The target is PxpA, a 5-oxoprolinase subunit from Pseudomonadota: MVINADLGEGCSHDADLFKLVDWANIACGGHAGDEQSIRQACALALEHNVQVGAHPSYPDKAGFGRAKPEGEAGQLLDELKRQMDLFENIAAKMGFSTSHFKPHGQLYNDAAFQQETAALLIELAKAYPHLRLLALAESPQVALTRAQGIAVIEEAFPDRAYQANGALLPRSQAGAVLDDPERVKAQAAALMRMGPIECIDGSSLVVHAQTLCVHGDTPKALANARAVRLAVEEHDRDAFSGAN

The starting binder is a nanobody of 125 residues: EVQLVESGGGVVQPGGSLRLSCAASGFTFSDHSMYWYRQAAGIERELIASILSLGGTFYVDSVKGRFTISRDNSENTMYLQMNSLRAEDTGLYYCAKKQDPGSLLELPGLDELYWGQGTLVTVSS

Modelled complex:
Amino acid sequence: MVINADLGEGCSHDADLFKLVDWANIACGGHAGDEQSIRQACALALEHNVQVGAHPSYPDKAGFGRAKPEGEAGQLLDELKRQMDLFENIAAKMGFSTSHFKPHGQLYNDAAFQQETAALLIELAKAYPHLRLLALAESPQVALTRAQGIAVIEEAFPDRAYQANGALLPRSQAGAVLDDPERVKAQAAALMRMGPIECIDGSSLVVHAQTLCVHGDTPKALANARAVRLAVEEHDRDAFSGAN
Amino acid sequence: EVQLVESGGGVVQPGGSLRLSCAASGFTFSDHSMYWYRQAAGIERELIASILSLGGTFYVDSVKGRFTISRDNSENTMYLQMNSLRAEDTGLYYCAKKQDPGSLLELPGLDELYWGQGTLVTVSS
């Protein structure tokens, strides 16, 4: 199971998270980051043998990518291409062969359930046919993207509360971010075995995902990331328990 | 072996209704999201509706309010109720299930969708 994190966002935990993840999603000028921060994140990724991909967002630094900009879809597409090109050019100069990108924040969530926003990210992905788009597992976006013949990686969240419709509980609501590393570990284990997870309403949901995301922007970020890494290690050990 | 078998297609007048069924076998149906796609002549297959294991639904704008996706987990069957049919709804209708996710290291051997054979819907006067 691949563990990924959103990095290069100015959080104090970045260097330690690079020790715990397999893939890094690097902020590239929309919600956070600039040329210098991208170089610093890529240097840490090289040091820890972590793969990197662009983390484009609504251009909203004040709101950390939580606000959808006003304006036409074509203007947003051009802005996202600017962010992608900034990152891809720096990563290429530092010797990376990138293979993925992941939208940030409200752009990610809008695309998961809104046909118009999913179509925008499909157009973005067509401009970078060597990259795979990370998207919310089980979302309509995944199905829409696959219908266009575009590669998509399904992502799940061991540190977030789920709703029965497969959406994450909005961060503004109580309980949206799981802050108990033991609960995070249990949810990671359930996701890896494709077993049921508990939604906020008490119902059970099965999510078929290819990667698990850990977040770096909370007080428990490192504890949660370590809990997810431990869950992956335990799962791999149990999967080989009969292979003596 | 995963099998998806669509039925219920036919010829109907504009404004009419049809109910499609998808009988599924070879996997734990209640654990999987299910999908309806359609393909009109000269057009790529398009998603029209999806339904999660717990019954959460999504519809594309062109069918929202006219089509209802549902499932019966006890019968391993998904349905598409199509009302207020239009000429542009004519096409081959497929049910689909995604394959189980592979490792990111097992590229591109993932066929992301398993397809039925399709059932033809013709809307003409």

The site combines a helix bearing the target's Pro140, Ala143, Leu144 and Arg146, an acidic pair formed by Glu138 and Glu154, and a stretch of strand and loop from Ser203 to Gln210. All three binder CDRs and part of the framework meet this surface. Residues are numbered sequentially along each chain, without an antibody numbering scheme.

Every structure and binding outcome here is computed, and none is measured. Each step makes one or more swaps in the reference, the best design so far, and is compared with it.

The first swap, K98R in CDR3, is predicted to weaken binding. The binder's Lys98 forms salt bridges with the target's Glu138 and Glu154, lies against Glu154 and His208, and hydrogen-bonds to the His208 backbone. Arginine keeps the salt bridges but loses the packing and the hydrogen bond, which suggests that its broad, flat tip fits less well despite the matching charge. Lysine stays.

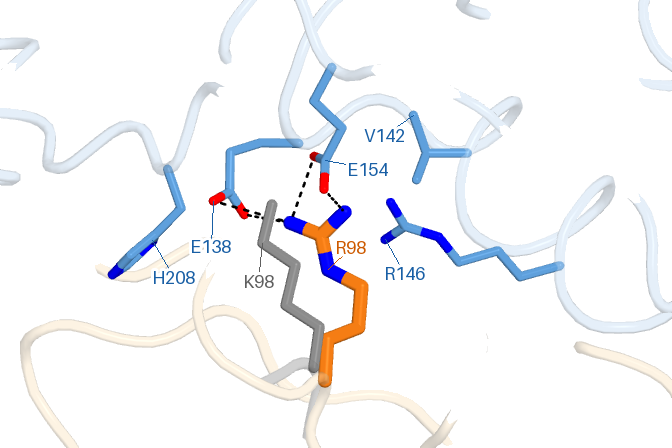
K98R is shown with the old side chain in gray, the new one in orange, and target residues including Glu138, Glu154 and His208 in blue. Only one of the repeated predictions is pictured each time, with dashes for its possible hydrogen bonds; the discussion ignores those that don't recur across predictions.

With D31N in CDR1, predicted binding is essentially unchanged. Both side chains rest on the target's Val206. A backbone hydrogen bond to the target's His208 disappears, while the binder's His32 gains a hydrogen bond to that same residue. The negative charge seems dispensable, but the swap is not kept.

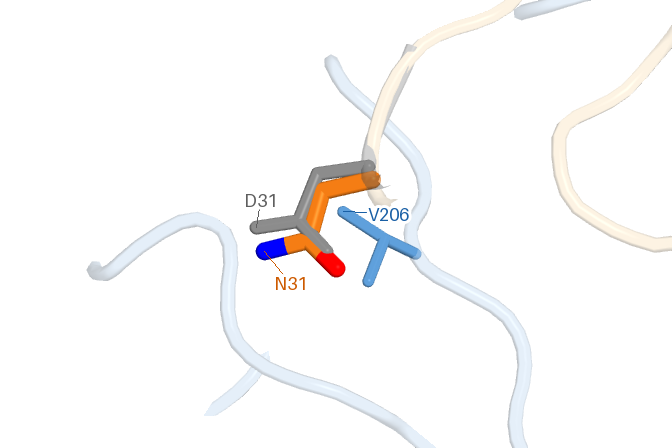
D31N is shown beside the target's Val206.

S33H, also in CDR1, is expected to reduce affinity sharply. The binder's Ser33 offers a hydrogen bond to the target's Glu138, whereas the histidine variant cannot be placed on the target with confidence. A plausible reading is that a ring is too large for a space that suits a small hydroxyl group. Serine is retained.

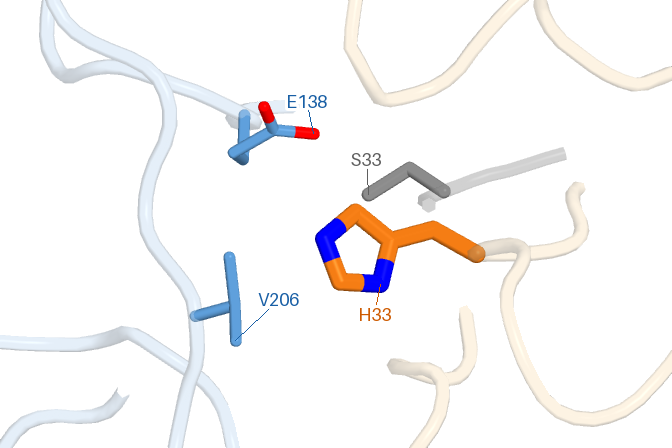
S33H is shown with the target's Glu138 and Val206.

Computed binding goes down steeply with F58D in CDR2. The binder's Phe58 covers the target's Pro140 and Leu144, and with aspartate there is no reliable model of the complex. A short, charged group probably makes a poor partner for this nonpolar patch, since it covers less surface and is costly to strip of water. The swap is dropped.

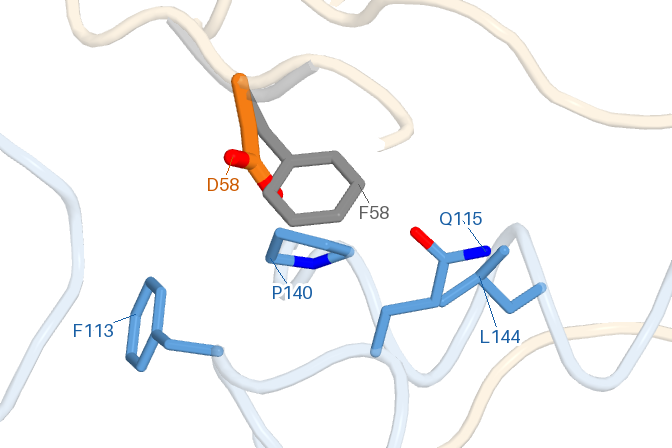
F58D is laid onto the reference pose, near the target's Phe113, Gln115, Pro140 and Leu144.

Y35F in CDR1 is expected to hurt binding. The binder's Tyr35 leans on the target's Ala143, and although phenylalanine preserves the ring, the variant's placement is uncertain. The hydroxyl appears to matter in a way that this contact does not explain. Tyrosine remains.

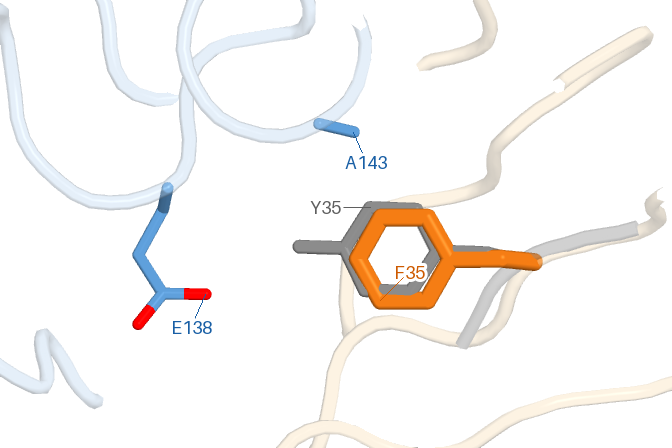
Y35F is shown next to the target's Glu138 and Ala143.

L52T in CDR2 leaves computed binding about level. Leucine lies against the target's Glu138 and Asn165, while the shorter threonine only grazes Asn165. The binder's Pro101 also loses its contact with the target's Gln210. These contacts apparently contribute little, and the starting design is still the reference.

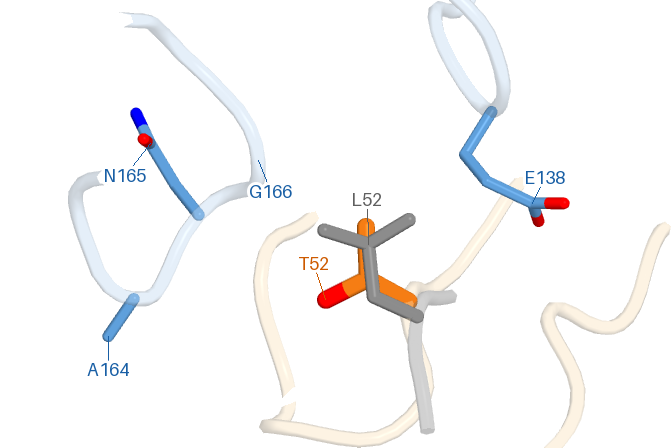
L52T is shown among the target's Glu138, Ala164, Asn165 and Gly166.

L54V, in the same loop, is predicted to strengthen binding. Valine meets the same target residues as leucine, namely Ala164, Ser204 and Leu205, and over in CDR3 the binder's Leu104 gains a backbone hydrogen bond to the target's Arg132. A compact, beta-branched side chain may sit more comfortably here, though the local contacts do not show why. This variant becomes the reference.

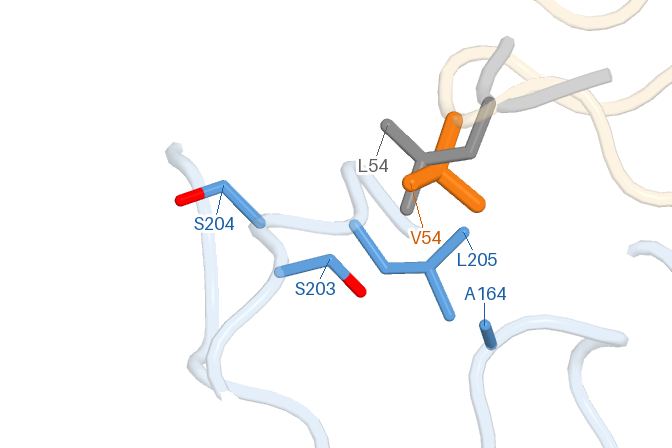
L54V is shown against the target's Ala164, Ser203, Ser204 and Leu205.

E112Y in CDR3 is expected to enhance affinity. Glutamate has no lasting contact with the target, whereas tyrosine settles against the target's Arg146. An aromatic ring offers a broad face to arginine's chain and charged tip, which may account for the gain.

Elsewhere, the binder's Lys98 is no longer close to the like charge of Arg146, and its Glu106 reaches the target's Ala151. The binder's Tyr35 and Leu52 give up their packing with the target's Ala143 and Glu138, respectively. Tyr112 is carried forward.

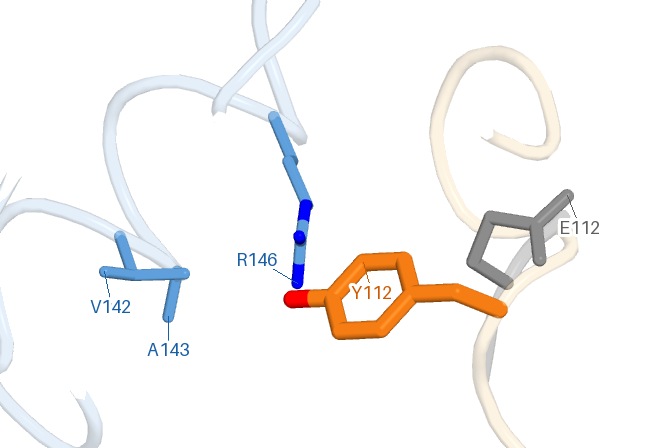
E112Y is shown beside the target's Val142, Ala143 and Arg146.

The next step combines F58A, D100L and G109S, and predicted binding is much weaker. In the reference, the binder's Phe58 rests on the target's Pro140. The binder's Asp100 only brushes the target's Met194 and His208, as its Gly109 does Arg146 and Gly149. The variant has no dependable pose. Loss of the aromatic ring is the likeliest cause, given F58D, but the swaps are not separated here, and none is kept.

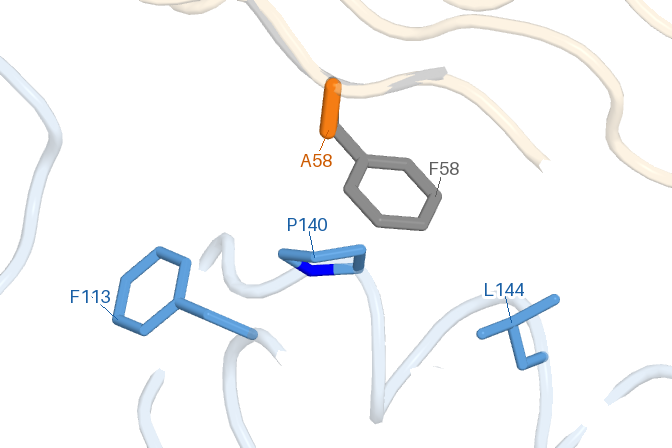
F58A is laid onto the reference pose, with the target's Phe113, Pro140 and Leu144.

With V54T, G109P and L113Y together, computed binding goes up. Threonine has much the shape of valine and adds a hydrogen bond to the backbone of the target's Ala164, keeping the packing with Ala164 and Leu205 but not Ser204. In CDR3, proline lies against the target's Arg146, Gly149 and Ile150, where glycine made only glancing contact, and it may also stiffen the loop. Tyr113 joins the binder's Tyr112 at Arg146, replacing a leucine that had no steady partner on the target.

The binder's Tyr35 and Leu52 regain their earlier contacts. Its Lys98 loses the hydrogen bond to the target's His208, and its Glu106 and Leu110 leave the target's Ala151 and Ala147. The gain belongs to the swaps as a set, and all three enter the reference.

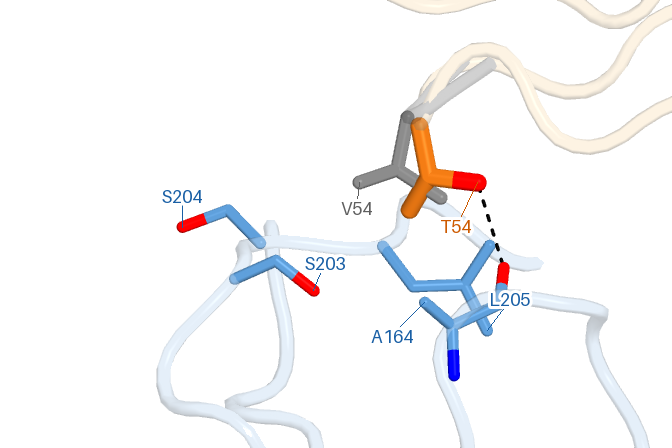
V54T is shown with the target's Ala164, Ser203, Ser204 and Leu205.

P109D is expected to reduce affinity. Proline's contacts with the target's Arg146, Gly149 and Ile150 vanish, and aspartate finds no stable replacement. The binder's Asp100 also parts from the target's Met194, and its Glu106 loses a salt bridge with the target's Arg132. This supports a role for proline in packing, loop shape or both, and it stays.

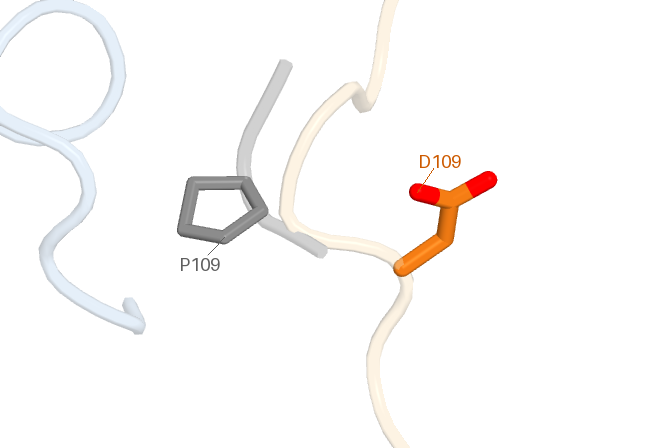
P109D is shown with the old binder laid onto the new pose and no target residue near enough to draw.

Together, S33N, S103T and Y113I are predicted to weaken binding. Asparagine still hydrogen-bonds to the target's Glu138, isoleucine still meets the target's Arg146, and binder position 103 has no persistent contact either way.

The differences lie around them. The binder's Asp31, His32 and Leu52 lose packing with the target's Val206, His208 and Glu138, while its Lys98 and Asp100 gain hydrogen bonds to His208 and its Pro109 reaches the target's Ala151. Extra bulk at position 33 or the missing ring at 113 could be responsible. The set is discarded.

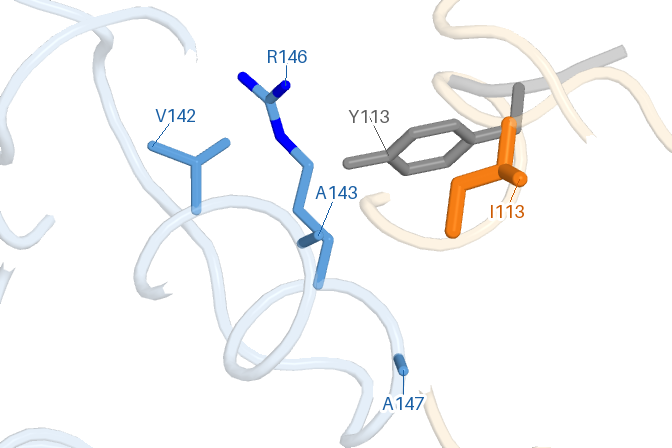
Y113I is shown near the target's Val142, Ala143, Arg146 and Ala147.

L104R in CDR3 makes little difference to predicted binding. Leucine sits on the target's nonpolar Val2, Trp23 and Ile153, while arginine merely skims its Gln210. Other contacts may compensate: the binder's Leu105 takes over at Trp23, its Asp61 presses against the target's Gln115, and its Lys98 recovers the bond to the target's His208 backbone. The reference keeps leucine.

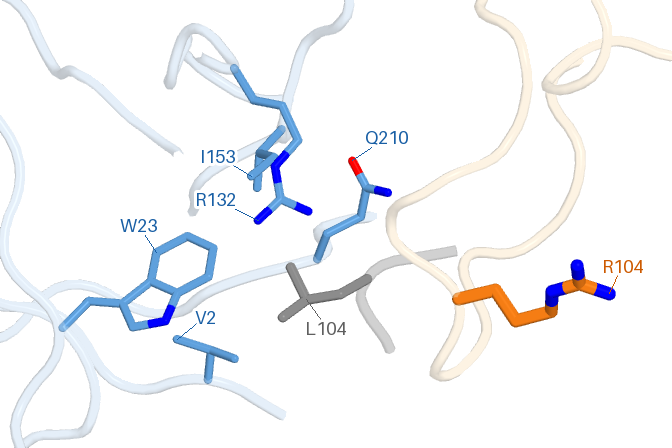
L104R is shown with the target's Val2, Trp23, Arg132, Ile153 and Gln210.

Combining D31L, L104R and E106D is expected neither to help nor to hurt appreciably. Leu31 stays on the target's Val206 without the backbone bond to His208, and Arg104 again leaves the nonpolar patch. The shorter Asp106 scarcely reaches the target's Arg132, so that salt bridge is lost.

The binder's Leu105 may again make up the difference, meeting the target's Trp23 and forming a backbone hydrogen bond to Arg132. The binder's Lys98 replaces its His32 against the target's His208, and its Leu52 leaves the target's Glu138. These swaps are not carried forward.

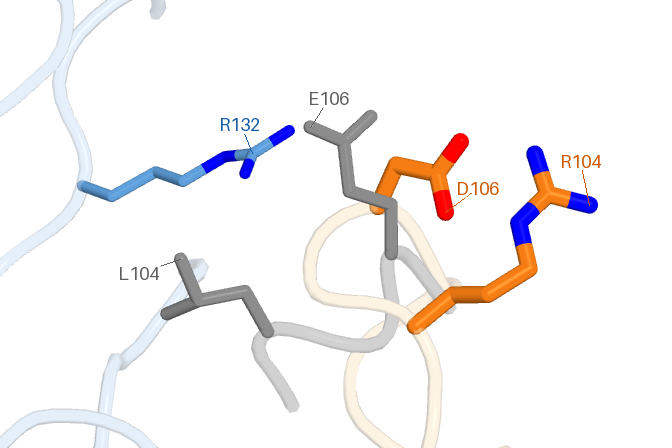
L104R and E106D are shown with the target's Arg132, the old binder laid onto the new pose.

Predicted binding is far weaker with Y113R. Tyrosine lies against the target's Arg146, but arginine has only marginal contact with Arg146 and Ala147. Repulsion between the positive charges is a likely cause. The binder's Glu106 also loses its salt bridge with the target's Arg132, and its Pro109 leaves the target's Ile150, although its Leu104 gains a backbone bond to Arg132. Tyrosine is retained.

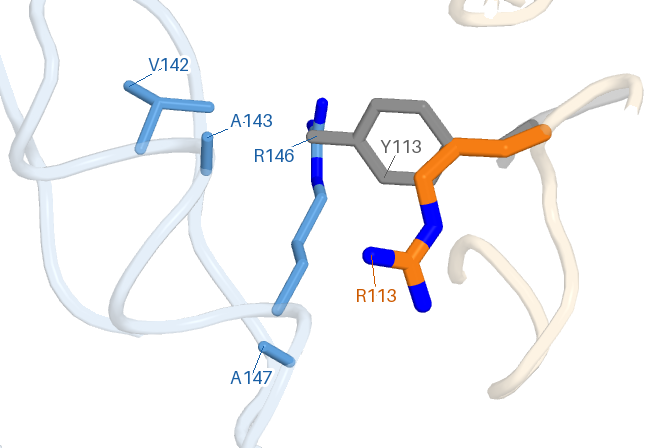
Y113R is shown beside the target's Val142, Ala143, Arg146 and Ala147.

H32F, S33D and L52H together are expected to hurt binding severely. The original residues contact the target's His208, Glu138 and Asn165, and the variant yields no trustworthy arrangement of the complex. Aspartate at position 33 would put a negative charge beside Glu138 in place of a hydrogen-bond donor, although either new ring could also interfere. The reference stands.

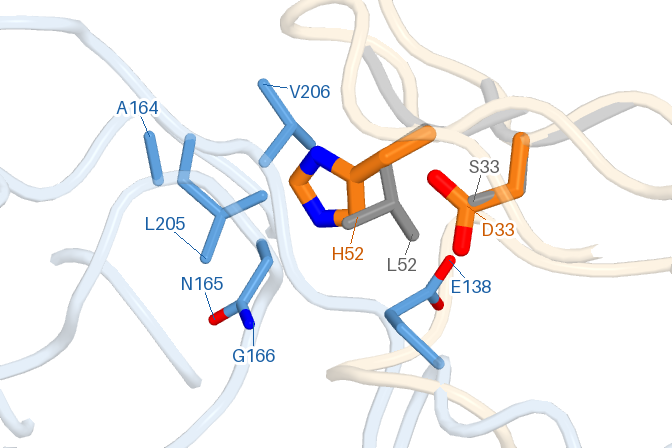
L52H and S33D are laid onto the reference pose, near target residues including Glu138, Asn165 and Val206.

Computed binding holds roughly steady with D100N in CDR3. Aspartate and asparagine both rest on the target's Met194, suggesting that this contact needs no charge. The binder's Lys98 regains its hydrogen bond to the target's His208 backbone without evident benefit, and the swap is not adopted.

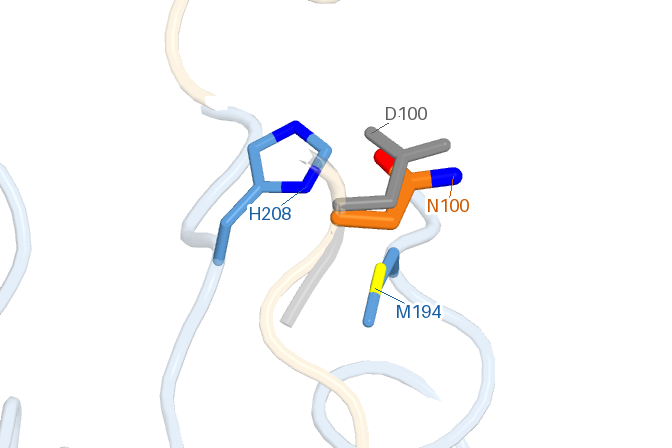
D100N is shown with the target's Met194 and His208.

The best design overall differs from the start by L54T, G109P, E112Y and L113Y. Its predicted binding is much stronger, and its interface is modelled with confidence.

Its sequence is: EVQLVESGGGVVQPGGSLRLSCAASGFTFSDHSMYWYRQAAGIERELIASILSTGGTFYVDSVKGRFTISRDNSENTMYLQMNSLRAEDTGLYYCAKKQDPGSLLELPPLDYYYWGQGTLVTVSS

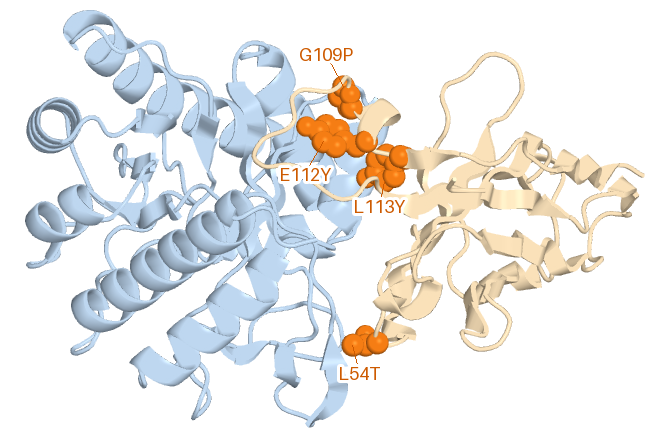
The whole final complex is shown with the target in pale blue, the binder in pale orange, and the side chains that differ from the start as orange spheres.

The predictions favor a binder that surrounds the target's Arg146 with uncharged rings: tyrosine at 112 and 113, and proline at 109. At the target's acidic pair they favor lysine at binder position 98 and a small hydrogen-bond donor, serine, at 33. The nonpolar face of the target helix is best served by the binder's Phe58 and Tyr35. Position 54 suits a compact, beta-branched residue, with threonine tested only alongside other swaps.

Binder positions 31, 100, 104 and 106 tolerate the replacements tried, as 52 does threonine. The predictions argue against a bulky ring or, probably, an acid at 33, loss of the ring at 58 or the hydroxyl at 35, arginine at 98, aspartate at 109, and a positive charge at 113 facing the target's Arg146.